# Substitutions at a nanobody interface with a DUF2262 protein

The target was a DUF2262 domain-containing protein from an Armatimonadota bacterium, possibly a single domain of it. The site comprised a set of β-strands and neighbouring loops, bearing acidic, polar and hydrophobic side chains.

Target sequence: MEPFNFNDTTLGTLTWHSEYREWQGTVQITPTESIEVIISTGNDSSEPADALPEAREQWQTVLDALPKVRDAATAFCISRYCKVEPDHSLSDAEVADHLSMEGVTLQSGFLGAPTIMVHFSDGDLFGGHSVDVEMNGQGDIEGVFLNG

Starting nanobody: QVQLVESGGGSVQAGGSLRLSCAASGSTSGIVILGWFRQAPGKEREGVAALFLASGKTYYADSVKGRFTVSLDNAKNTVYLQMNSLKPEDTALYYCAAIKLRGPGGEPGEDYYYWGQGTQVTVSA

Residues are numbered sequentially along each chain, without an antibody numbering scheme. Every structure and effect described here was computed, and none was measured. All substitutions were in the binder, each round starting from the current lead.

## CDR2, CDR3 and the strand surface

The first round applied Ala54Tyr/Leu101Val to the starting design, which had no dependable pose from which to read contacts. The variant was a better predicted binder and became the current lead. Tyr54 in CDR2 lay against target Phe145, and Val101 in CDR3 against target Thr105, Thr115 and Met117. Both plausibly covered nonpolar surface, though their contributions could not be separated.

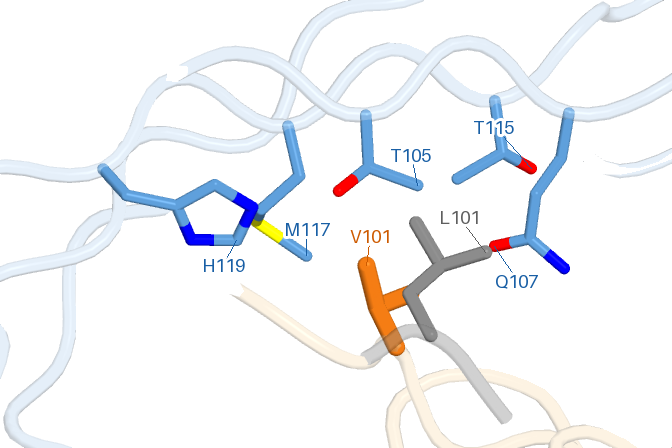
Leu101Val near target Thr105, Thr115 and Met117, with the old side chain gray, the new one orange and target residues blue. These views use one predicted model apiece and draw its polar contacts as dashes; the discussion ignores those that don't recur across predictions.

Ile99Leu/Pro104Gln altered two CDR3 residues: Ile99 had touched target Phe110, and Pro104 target Glu36, Gly103 and His119. The pair was predicted to diminish binding. No reliable pose remained, perhaps because the loop needed proline's rigidity or isoleucine's shape.

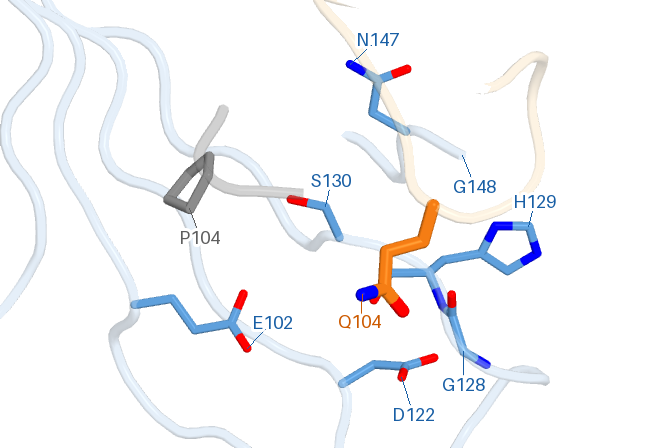
Pro104Gln, overlaid on the earlier pose, near target Glu102, His129 and Ser130.

Val101Leu/Arg102Val restored the original leucine at the Thr105, Thr115 and Met117 patch. It also replaced an arginine that made a salt bridge to target Glu22 and a backbone hydrogen bond to target Thr105. The variant scored far below the current lead and could not be placed with confidence. Crowding by leucine, loss of the charge pair, or both may have been responsible.

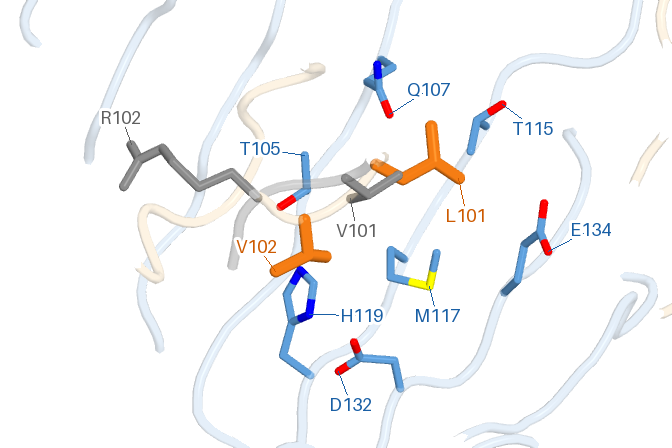
Val101Leu/Arg102Val, overlaid on the earlier pose, near target Thr105, Thr115 and Met117.

## Contacts around the rim

Pro108Ile/Tyr113His changed the binder residues resting on target Tyr20 and Gly42, respectively. It was a poorer predicted binder. Its pose was uncertain, although proline against an aromatic ring and tyrosine against glycine are both close-fitting arrangements that the replacements may have spoiled.

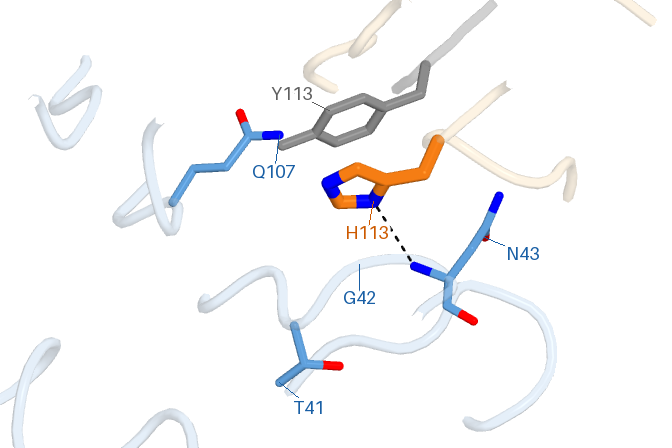
Tyr113His near target Thr41, Gly42 and Asn43.

Tyr54Asp exchanged the ring lying on target Phe145 for a short carboxylate. This was predicted to destabilize the complex. The pose became unreliable, probably because aspartate offered little nonpolar surface and brought negative charge near target Glu134 and Glu142.

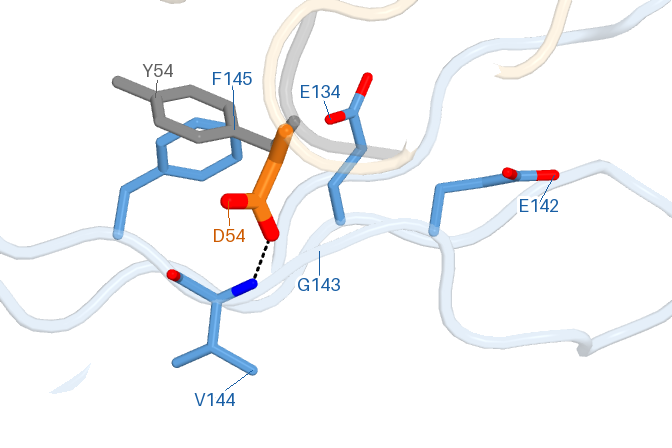
Tyr54Asp near target Glu134, Glu142 and Phe145.

In Gly35Leu/Tyr113Leu, the binder's glycine had only grazed target Phe110, while its tyrosine had covered target Gly42. The predicted damage was large, and no convincing pose emerged. Leucine may not have fitted at position 35, or the ring at 113 may have been missed.

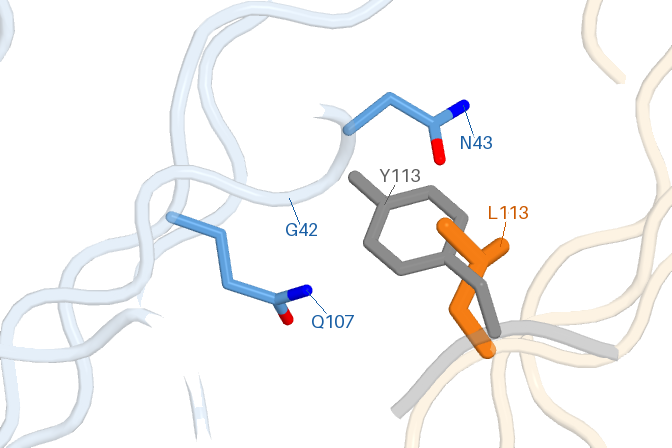
Tyr113Leu, overlaid on the earlier pose, near target Gly42, Asn43 and Gln107.

## Beside the target's glutamates

Phe52Arg/Tyr59Glu replaced two CDR2 aromatics. Phe52 had contacted target Ala113, Glu134 and Glu142, while Tyr59 had touched Ala113 and hydrogen-bonded to Glu142. The pair was predicted to boost binding and was carried forward. Arg52 formed salt bridges with both glutamates and a hydrogen bond to the backbone of target Pro114, whereas Glu59 merely brushed the target. Charge complementarity at 52 was the likelier explanation, but neither substitution was tested alone.

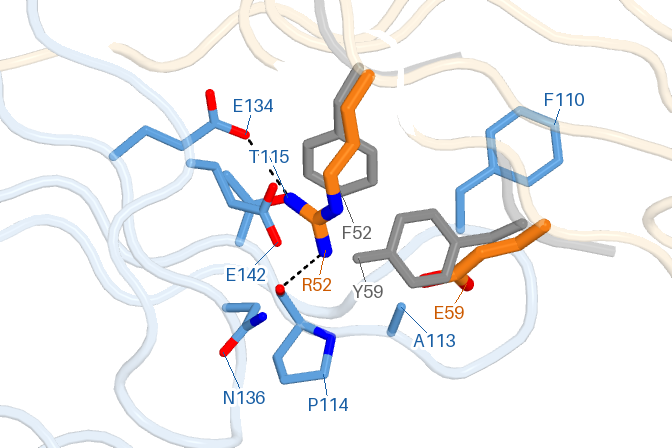
Phe52Arg/Tyr59Glu near target Ala113, Pro114, Glu134 and Glu142.

Gly105Arg added a side chain at a CDR3 position with no lasting target contact. Predicted to be advantageous, it joined the current lead. Arg105 made a salt bridge to target Glu102 and hydrogen bonds to target Ser121 and the Gly128 backbone. Its long, cationic side chain apparently reached polar partners that glycine had left unused.

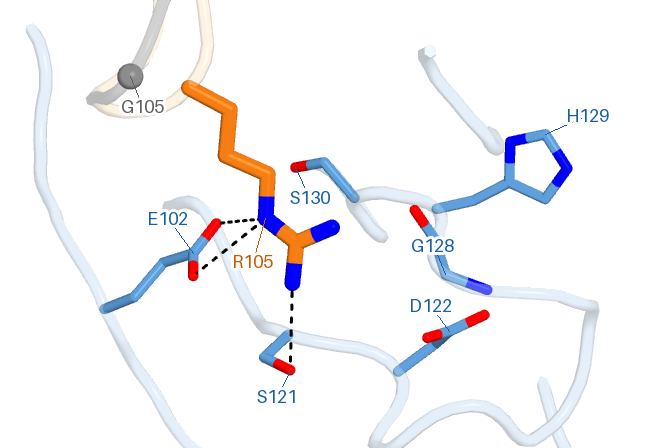
Gly105Arg near target Glu102, Ser121 and Gly128.

## The Glu142 to Asn147 stretch

Val32Arg changed a CDR1 residue that sat against target Phe145. The variant scored below the current lead. Arg32 touched target Met117 as well as Phe145 but found no charged partner, and binder Arg52 lost its salt bridge to target Glu142. Positive charge seemed poorly suited to this nonpolar spot.

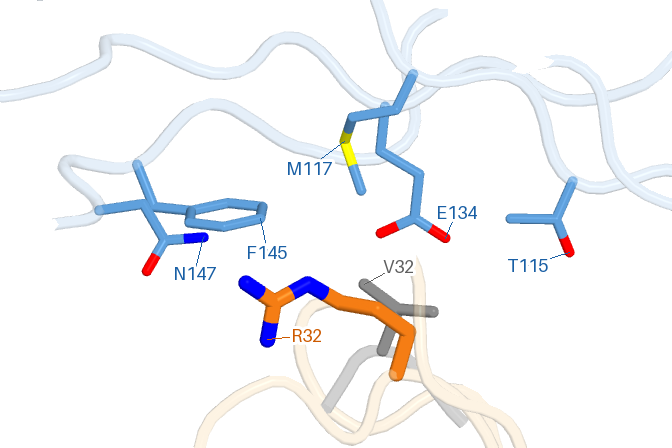
Val32Arg near target Met117, Glu134 and Phe145.

Ser55Asn enlarged a binder residue that nestled against target Glu142 and hydrogen-bonded to it. Binding was predicted to diminish. Asn55 bonded to both the side chain and backbone of Glu142, but binder Arg52 lost its links to Glu142 and Pro114. The larger amide probably disturbed a network that serine had accommodated.

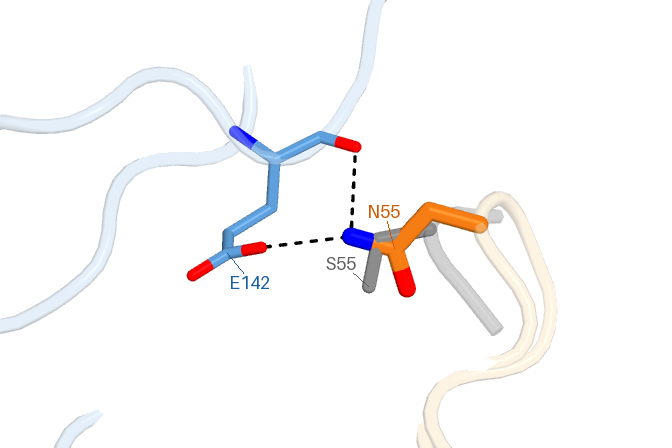
Ser55Asn beside target Glu142.

Ser29Tyr concerned a CDR1 residue in marginal contact with target Asn147. It was predicted to be tolerated, with essentially no change, and was not adopted. Tyrosine also only skimmed Asn147, so its ring evidently found little to cover.

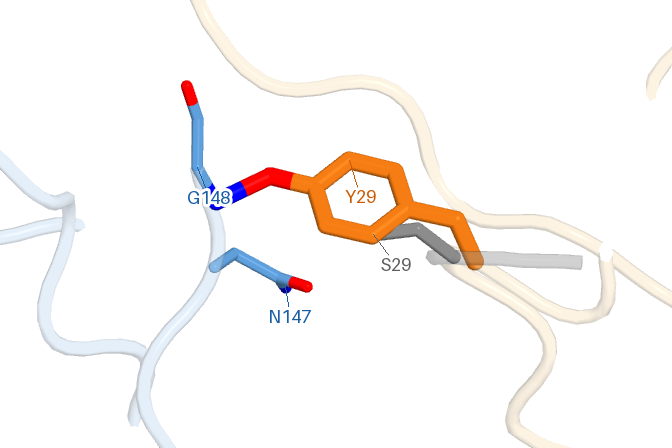
Ser29Tyr near target Asn147 and Gly148.

Tyr54Val/Gly103Leu replaced the binder's ring on target Phe145 and a glycine lying loosely near target Ile38, Thr105 and His119. The result was a poorer predicted binder. Val54 touched target Gly143 and Phe145, and Leu103 reached target Asn147, but binder residues 101, 104 and 105 each lost a contact. Bulk at 103 may have shifted CDR3, although the smaller side chain at 54 could also have contributed.

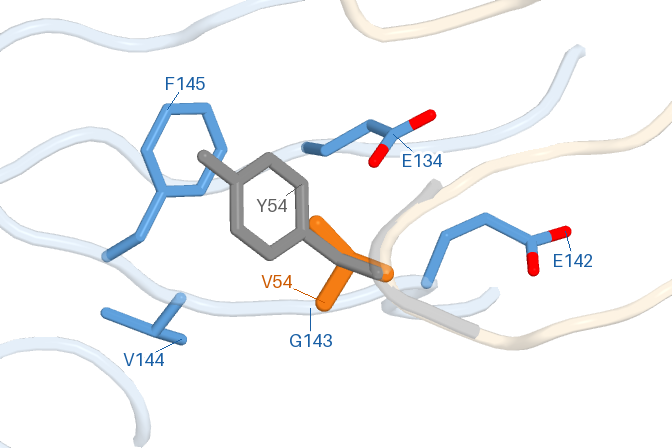
Tyr54Val near target Gly143 and Phe145.

## CDR3 around Glu22 and Thr105

Tyr112Lys replaced a binder residue that hydrogen-bonded to target Glu22 and leaned on target Ser40. It was predicted to stabilize the complex and was retained. Lys112 kept the Ser40 contact, formed a salt bridge with Glu22 and hydrogen-bonded to the backbone of target Tyr20. Exchanging a neutral partner for a charged one probably suited the glutamate.

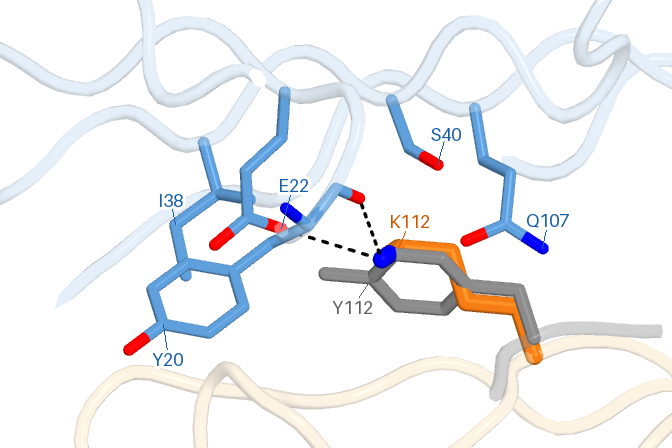
Tyr112Lys near target Tyr20, Glu22 and Ser40.

Arg102Pro removed the binder's other salt bridge to target Glu22, from a residue that also touched target Ile38 and bonded through its backbone to target Thr105. The variant scored about level with the current lead, which kept arginine. Pro102 preserved the backbone bond and rested on target Ser40 and Thr105. With Lys112 present, the arginine's charge appeared dispensable.

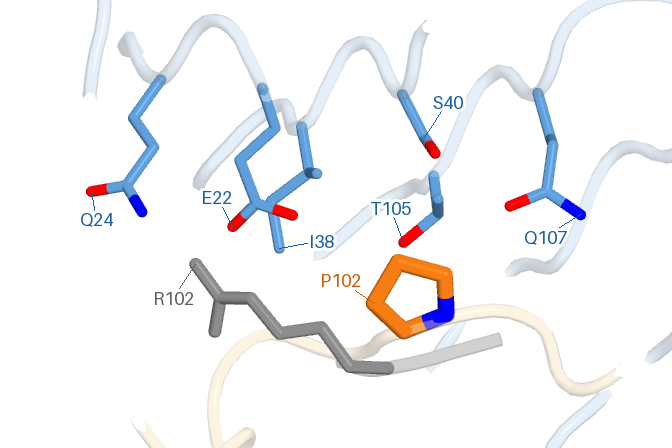
Arg102Pro near target Glu22, Ser40 and Thr105.

Val101Asp put a carboxylate where valine had met target Thr105, Thr115 and Met117. The variant was a far poorer predicted binder. Asp101 hydrogen-bonded to target Thr105 and His119, but the Thr115 contact disappeared, as did several CDR2 contacts with target Glu142. The new bonds presumably could not repay the cost of burying a charge.

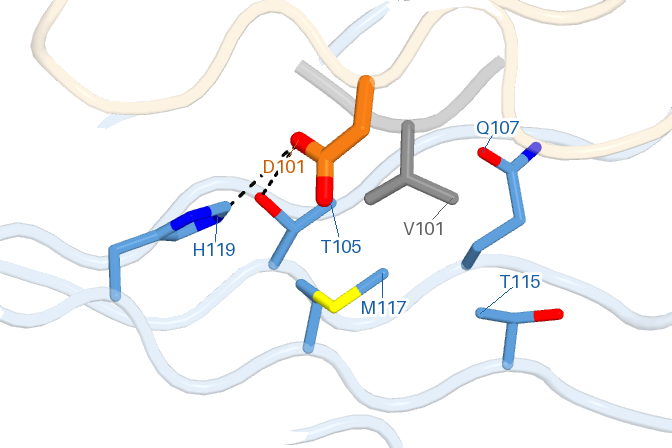
Val101Asp near target Thr105, Met117 and His119.

## The assembled interface

The best design carried Phe52Arg/Ala54Tyr/Tyr59Glu/Leu101Val/Gly105Arg/Tyr112Lys. It scored far above the starting nanobody, and its interface was modelled with moderate confidence.

Final nanobody: QVQLVESGGGSVQAGGSLRLSCAASGSTSGIVILGWFRQAPGKEREGVAALRLYSGKTEYADSVKGRFTVSLDNAKNTVYLQMNSLKPEDTALYYCAAIKVRGPRGEPGEDKYYWGQGTQVTVSA

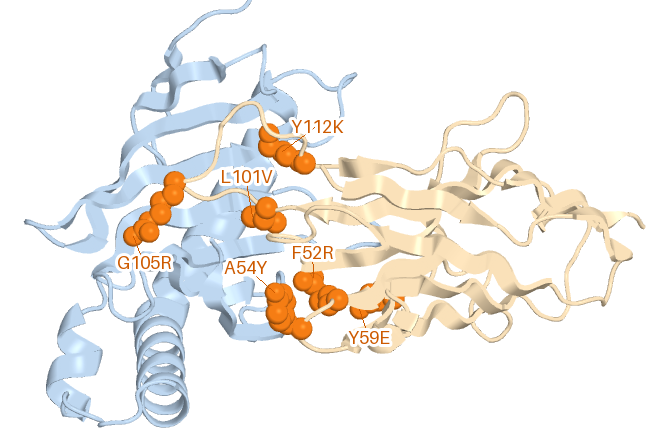
The final complex, with the target pale blue, the binder pale orange and side chains that differ from the start as orange spheres.

The predictions favored nonpolar contacts flanked by well-placed positive charges. Compact Val101 suited the target's Thr105, Thr115 and Met117 patch, while Tyr54 and Val32 covered target Phe145. Binder Ile33, Phe37, Ala50 and Ile99 surrounded target Phe110. Long cationic side chains suited the target's glutamates: Arg52 for Glu134 and Glu142, Arg105 for Glu102, and Lys112 for Glu22. Small, polar Ser55 fitted beside Glu142, while positions 29 and 102 allowed some latitude.

The predictions argued against aspartate at binder positions 54 and 101, arginine at 32 and asparagine at 55. Less certainly, since these changed only in pairs, they favored keeping Gly35, Ile99, Gly103, Pro104, Pro108 and Tyr113.